# Designing a minibinder against a bacterial SDR family oxidoreductase

The surface this binder covers is built around a largely hydrophobic β-strand of the target, with a helix on one side and further strands and a loop on the other. The target is a bacterial SDR family NAD(P)-dependent oxidoreductase, possibly just one domain of it, and the binder is a 94-residue miniprotein. All structures and outcomes here come from computation, and no affinity is measured.

Target sequence: MNNKLDGRVAPITGSGRGIGRATALELAEEGARMVVNDLDAGPAEAVVREIRDRGGEAVACVGGVTGI

Starting binder: DLEEELARALNLDPIIKHLDPNRPSIFILAVPPNMPVSDAKAIGRLYKKLVLLVAPNVDFIILDEDKGEYYYVKAGSTSDDFVPIDEAEYRRIV

Here is the predicted structure of the unmutated complex.
Amino acid sequence: MNNKLDGRVAPITGSGRGIGRATALELAEEGARMVVNDLDAGPAEAVVREIRDRGGEAVACVGGVTGI
Amino acid sequence: DLEEELARALNLDPIIKHLDPNRPSIFILAVPPNMPVSDAKAIGRLYKKLVLLVAPNVDFIILDEDKGEYYYVKAGSTSDDFVPIDEAEYRRIV
Repeated sequence: MNNKLDGRVAPITGSGRGIGRATALELAEEGARMVVNDLDAGPAEAVVREIRDRGGEAVACVGGVTGI
Repeated sequence: DLEEELARALNLDPIIKHLDPNRPSIFILAVPPNMPVSDAKAIGRLYKKLVLLVAPNVDFIILDEDKGEYYYVKAGSTSDDFVPIDEAEYRRIV
């Protein structure tokens, strides 16, 4: 695990899927602590699990953020 | 309590409690398909206003998946203008 982003918190909207998921996995590998947001719990929790399985830190944030 | 109502409506409470006001954070808005850039920037400015109430040292990035584009407001900037950056600059930030 790299340390470039160690100590930084990185919330990403829509990060249970698509480019958001890919970005969340990438920044977690750089040491960031992720807040994984997705409209649906399943995708968000799956990405959190993937990050934690790789030794990273993440929490899920379920709910829509684009409807404003 | 208007700020609290907006944070709740935008589902920011879980994000806010994990922010550290003493360390920089990176907030990324992944733009859904078919959203115009102007709408994404307006959403980004709203989120910037709300997040800065609790965590003043935050880099904000918009990822536009449809166009492969990146927009950025640097931590500490007084500007609300999301400026375009290329992938190399994005990689230097993250």

In the starting model, strand 1 of the binder pairs with the target strand: binder I26 forms backbone hydrogen bonds with target V9, and binder I28 with target P11 and T13. The binder's first helix and the loop after it cover the region around target C61. On the other side, binder L63 and E65 meet target T23 and I19, while binder D59 forms a salt bridge with target R8.

Substitutions always refer to the binder. Each variant is made from the current lead, the best design so far, and is compared with it.

## The paired strand and its flanks

I93K, in helix 3, is expected to reduce affinity. The original isoleucine only grazes target L5 and R8, yet with lysine the complex can no longer be modelled reliably. One plausible reason is that a positive charge sits poorly near the target's arginine, though there is no dependable structure in which to check this. The starting design remains the current lead.

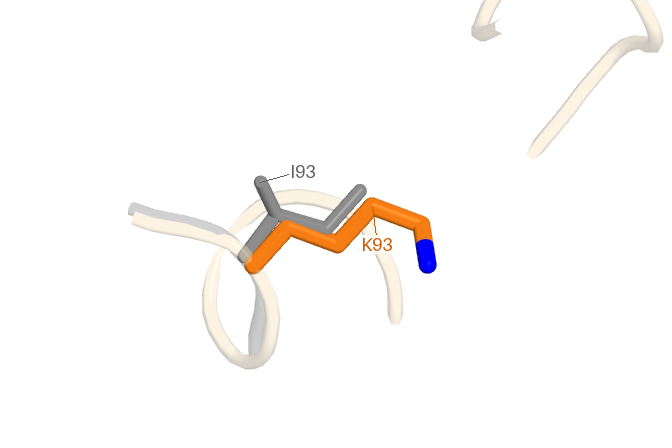
I93K, with no target residue near enough to draw; close-ups show the old side chain in gray, the new one in orange and target residues in blue. Here and below, any dashes link polar atoms that lie close in one sampled model; the description keeps to bonds found in a majority of the models.

With L12I, in helix 1, the predicted effect is neutral. Neither leucine nor its β-branched isomer keeps a lasting contact with the target, so the interface has little to respond to. The substitution is not kept.

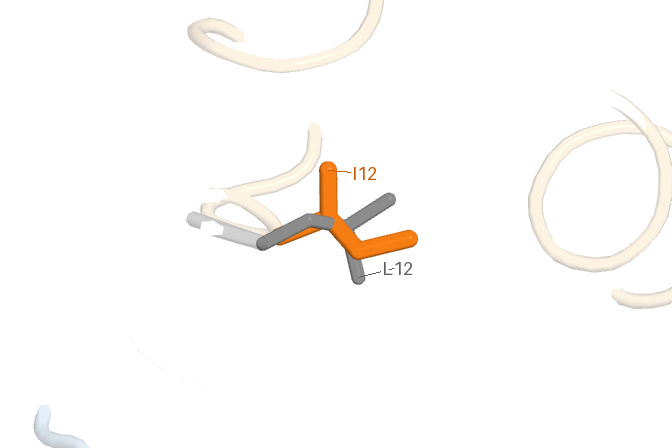
L12I, with no target residue within drawing distance.

For P24Y, in the loop leading into strand 1, the predicted effect is negative. Proline rests against target R8. Tyrosine does too, and it adds a backbone hydrogen bond with target V9, but binder R23 now lies near the like-charged target R33. That repulsion, or the loss of proline's rigidity, may outweigh the new bond. Proline stays.

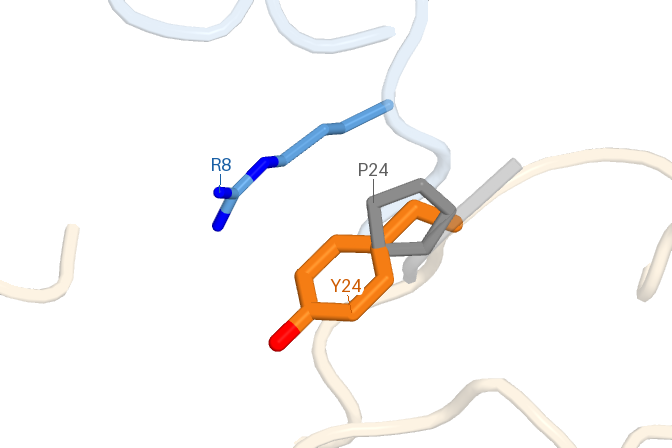
P24Y beside target R8.

F27E+R92E is expected to reduce affinity greatly. F27, in the middle of strand 1, lies against target P11 and T13, whereas R92 in helix 3 only brushes target K4. The variant yields no trustworthy binding mode and is discarded. Burying a carboxylate where an aromatic ring covered the target strand is the likelier cause, but the two substitutions are not tested separately.

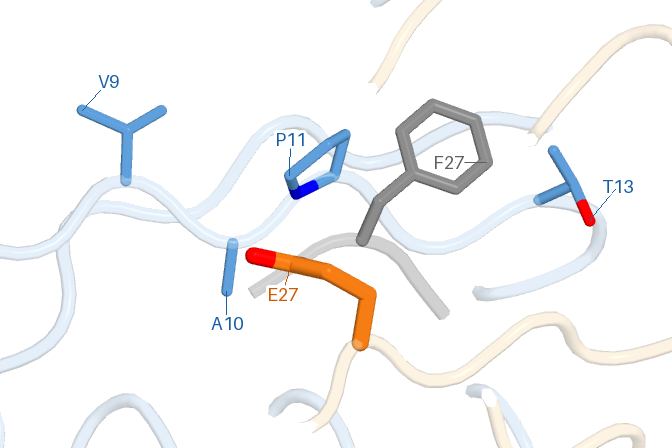
F27E with target V9, A10, P11 and T13.

I26V+I43K leaves predicted affinity about where it was. In strand 1, the smaller valine preserves the backbone pairing with target V9 and the contact with R8, and trades target L5 for A10. In helix 2, where isoleucine hardly reached target T66, lysine hydrogen-bonds to that residue's backbone and lies along T66 and I68. Binder R23 again approaches target R33. Gains and losses may cancel, or all may be minor, and neither substitution is carried forward.

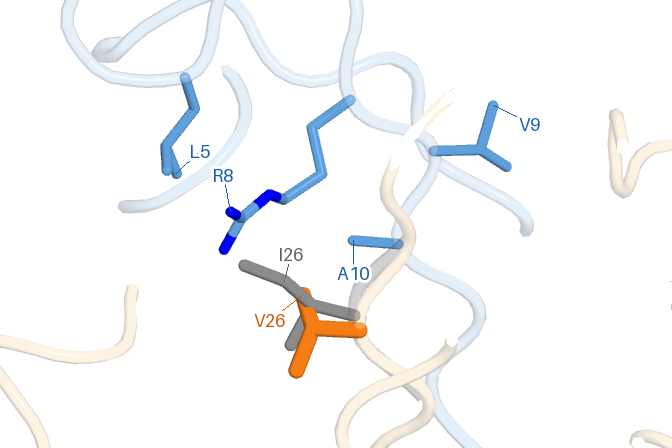
I26V among target L5, R8, V9 and A10.

## The target's C61 region and nearby loop

P14M, in the loop after helix 1, has a neutral predicted effect. Proline sits against target C61, while the more flexible methionine only skims A60 and C61. Loosening this contact seems to cost little, and the current lead is unchanged.

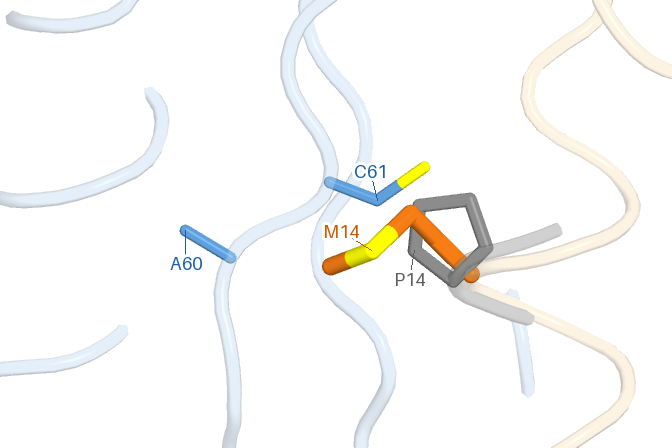
P14M near target A60 and C61.

No real change in affinity is expected from I43V+Y47F, both in helix 2. Valine touches target I68 in place of isoleucine's faint contact with T66. Phenylalanine lacks the hydroxyl of tyrosine, and the hydrogen bond to the backbone of target V65 disappears, but the ring still covers V65 and also meets T13. This suggests that the ring matters more than the hydrogen bond. The pair is not adopted.

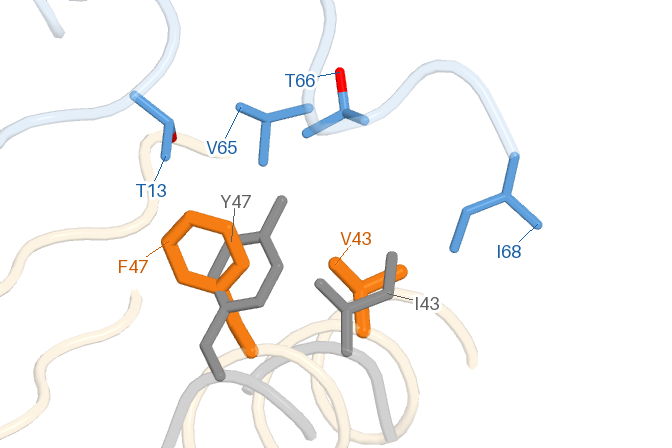
I43V+Y47F with target T13, V65, T66 and I68.

## Strand 1 and the helix side of the site

A30V, in strand 1, is expected to enhance affinity. Alanine offers a backbone hydrogen bond to target T13. Valine retains it and adds nonpolar contact with the same threonine, although binder L63 loses touch with target T23. Valine is well suited to β-strands, so it may both support the pairing and fill space beside it. This variant becomes the current lead.

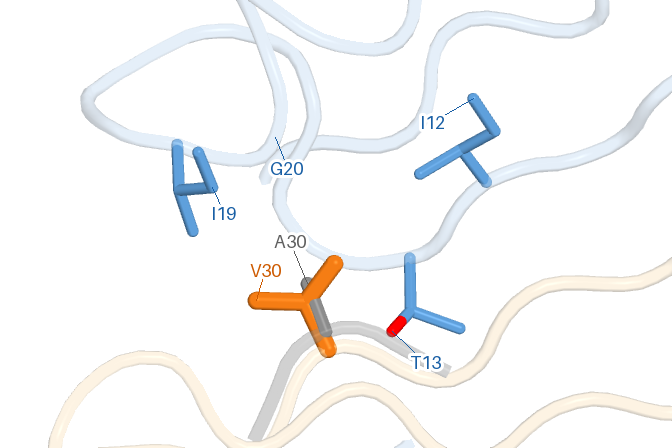
A30V with target I12, T13, I19 and G20.

The predicted effect of F27W+R91K is negative. At position 27, tryptophan still meets target P11 but loses phenylalanine's contact with T13. In helix 3, lysine keeps the backbone hydrogen bond to target K4 but lacks arginine's salt bridge with target E26. Either loss could account for the result, which shows that conserving aromatic character and charge need not conserve contacts. Both original residues stay.

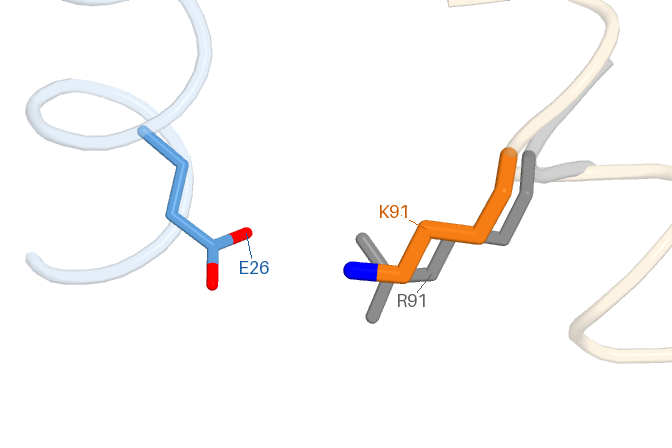
R91K near target E26.

I93R is also expected to reduce affinity. Isoleucine's light contacts with target L5 and R8 vanish, arginine finds no stable partner, and binder I26 comes away from target L5. Both lysine and arginine have now fared worse here, which suggests that this corner prefers a nonpolar side chain to a long, positive one. I93 is retained.

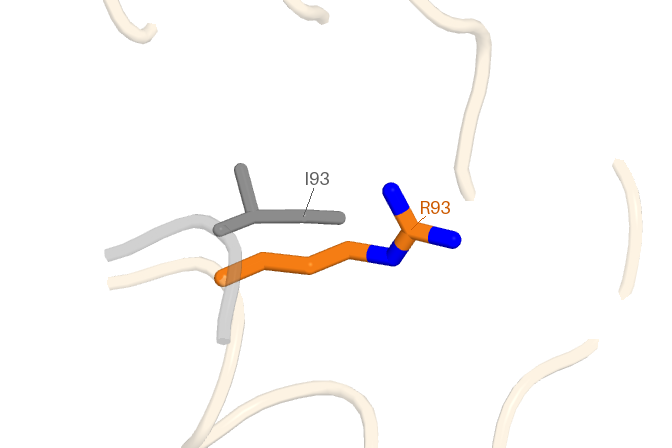
I93R, with no target residue close enough to appear.

For L63N, in strand 2, the predicted effect is strongly negative. In the current lead, leucine lies against I19 in the target's helix. With asparagine, no credible complex emerges. A polar amide is a poor partner for isoleucine, and it may also destabilize the binder's own sheet. The variant is dropped.

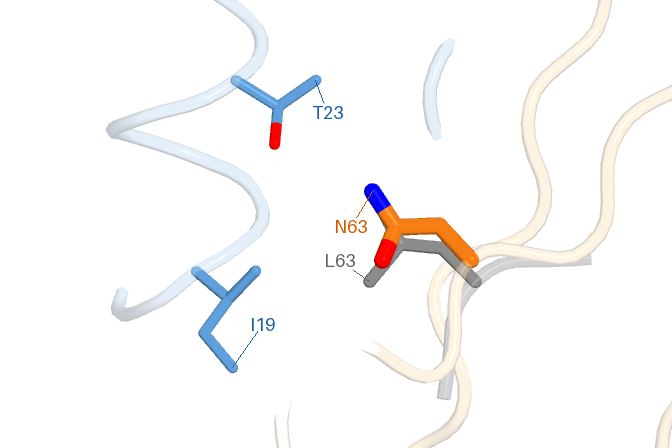
L63N with target I19 and T23.

## Helix 1 and the loop into strand 1

L6F, in helix 1, is neutral in its predicted effect. Leucine has no persistent target contact in this arrangement, and the larger phenylalanine gains none. Hydrophobic bulk that does not reach the target appears to add nothing, so leucine stays.

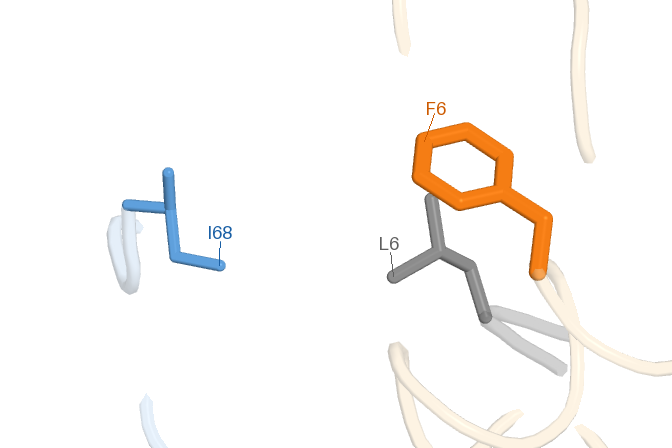
L6F with target I68.

S25M, at the start of strand 1, has a positive predicted effect. Serine and methionine both touch target V9, but methionine offers much more nonpolar surface to the valine. The binder also repositions: its D13 hydrogen-bonds to target T66, including the backbone, and its P14 reaches target G63, while its Y47 gives up the hydrogen bond to target V65. The benefit could come from the local fit or from this wider adjustment. S25M joins A30V in the current lead.

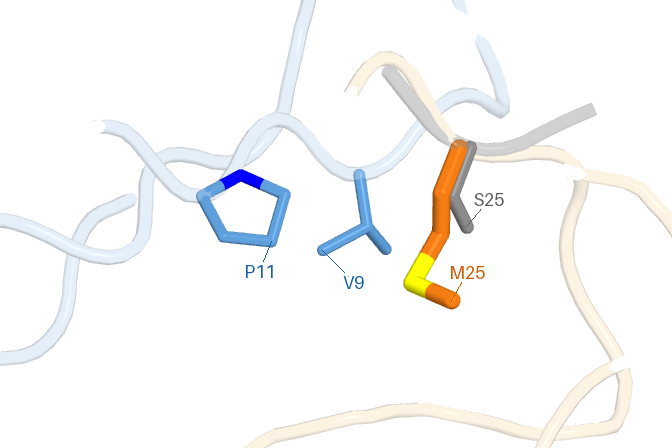
S25M with target V9 and P11.

With A9Y, in helix 1, predicted affinity is essentially unchanged. Alanine only just reaches target T66, whereas tyrosine lies against target C61 in a rearranged complex. Binder I15 gains target V9 and V59, and binder L19 gains V9. In exchange, binder D13 loses its bonds to target T66, and binder P14 leaves C61. One set of contacts seems to replace another of similar worth, and the substitution is not kept.

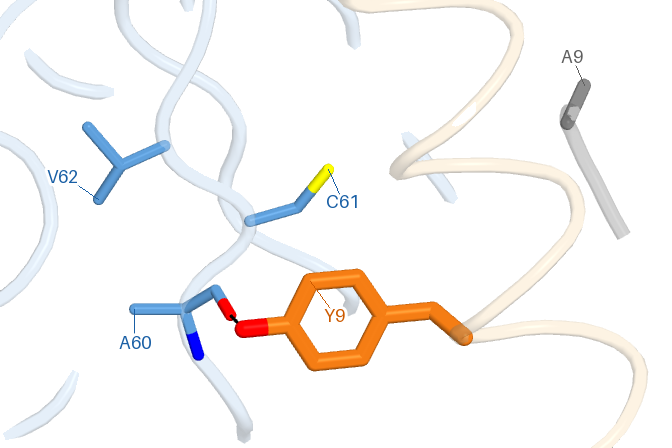
A9Y with target A60, C61 and V62, the old binder overlaid on the new pose.

P14F+L46F likewise has a neutral predicted effect. Proline lies along target C61 through G64, but phenylalanine settles on a different patch, made of target R33, V35, A58 and V59. In helix 2, F46 loses the contact leucine had with target T66. As the binder moves, its N11 hydrogen-bonds to the backbone of target A60, and its D13 releases T66. The interface is redistributed without evident gain, so the current lead stands.

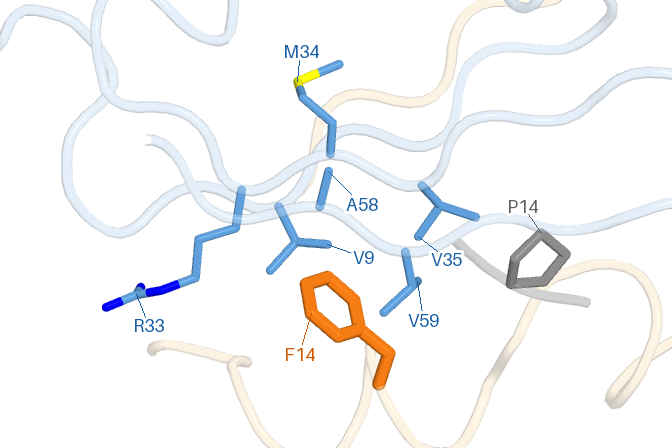
P14F with target V9, R33, M34, V35, A58 and V59, the old binder superposed on the new pose.

I16T+L19Y, both in the loop after helix 1, is expected to enhance affinity. Before, I16 has no regular target contact and L19 only brushes target P11. Afterwards, threonine and tyrosine both lie against target V9. The binder resettles with its L2 over target G63 and G64 and its L6 against C61, giving up the D13 bonds to target T66 and the P14 contact with C61. Fuller coverage of V9 and a newly engaged helix 1 may explain the gain, though neither substitution can be credited alone. Both enter the current lead.

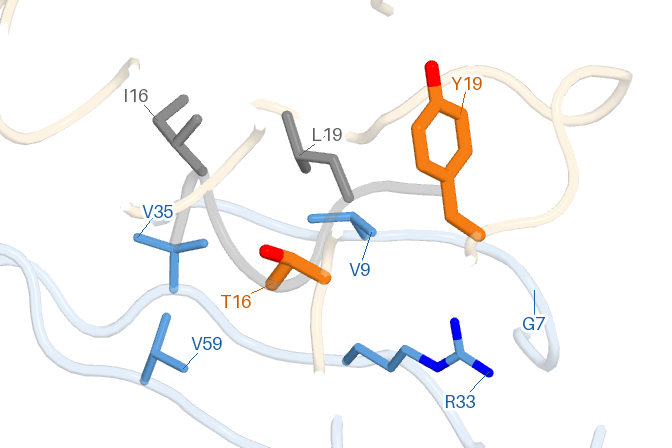
I16T+L19Y with target G7, V9, R33, V35 and V59, the old binder laid over the new pose.

L6W+D20W is expected to reduce affinity sharply. L6 now rests on target C61, and D20, in the loop, lies against target G7 and forms a backbone hydrogen bond with it. The tryptophans sit elsewhere, W6 on target V65 and W20 on target V9 and R33. In the displaced complex, binder L2 leaves target G63 and G64, binder R8 loses its hydrogen bond to the backbone of target A60, and binder R23 nears target R33. One or both rings are probably too bulky for the lead's arrangement, and the pair is rejected.

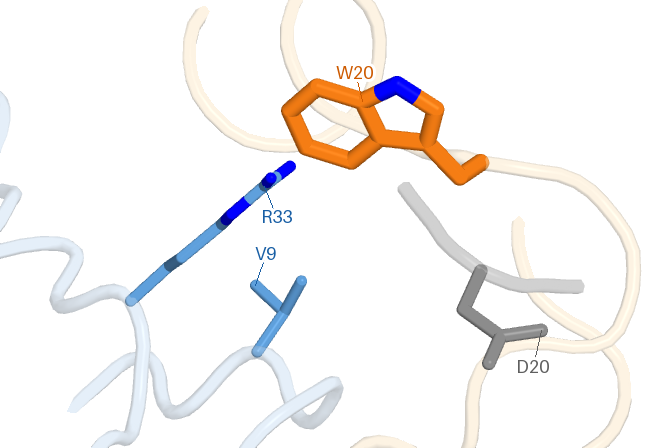
D20W with target V9 and R33, the old binder aligned to the new pose.

For E4R, in helix 1, the predicted effect is positive. Neither glutamate nor arginine holds a contact with the target, so the contacts do not explain this result. The charge reversal might act indirectly on the helix or on overall electrostatics. It is carried forward.

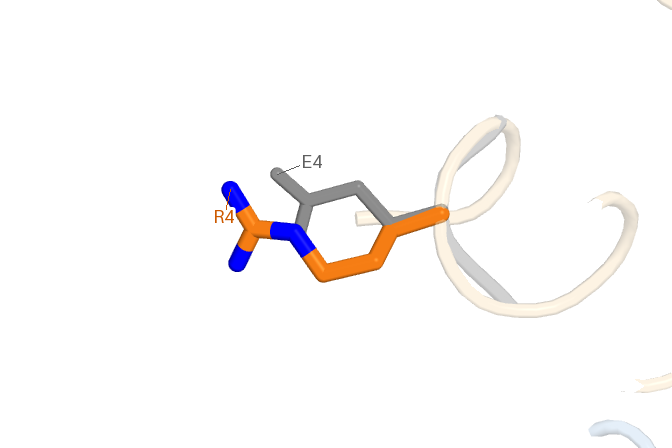
E4R, with no target residue in drawing range.

## The whole interface

The best design overall carries E4R+I16T+L19Y+S25M+A30V. Its interface is modelled with confidence, and its predicted binding is far better than that of the starting design.

Final binder: DLERELARALNLDPITKHYDPNRPMIFILVVPPNMPVSDAKAIGRLYKKLVLLVAPNVDFIILDEDKGEYYYVKAGSTSDDFVPIDEAEYRRIV

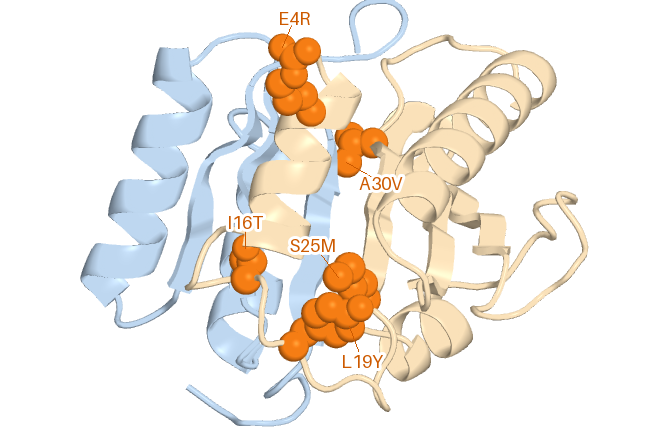
The final complex, with the target in pale blue, the binder in pale orange and the side chains that differ from the start as orange spheres.

The predictions favor a binder that pairs with the target strand from V9 to T13, through the backbone of binder positions 26, 28 and 30, and covers it with mostly nonpolar side chains. Phenylalanine at 27 spans target P11 and T13, and valine is preferred to alanine at 30. Target V9 is covered by methionine at 25 together with threonine at 16 and tyrosine at 19.

Around this core, the models favor leucine at 63, proline at 24 and isoleucine at 93, along with arginine at 4 for reasons that remain unclear. Binder L2 and L6 cover the region from target C61 to G64, binder D20 meets target G7, and binder D59 keeps its salt bridge with target R8. Binder positions 12, 14, 43 and 47 appear tolerant of the replacements tried.

The predictions argue against a positive charge at 93, a polar amide at 63 and tyrosine at 24. With less certainty, because these were changed only in pairs, they also discourage glutamate or tryptophan at 27 and tryptophan at 6 or 20.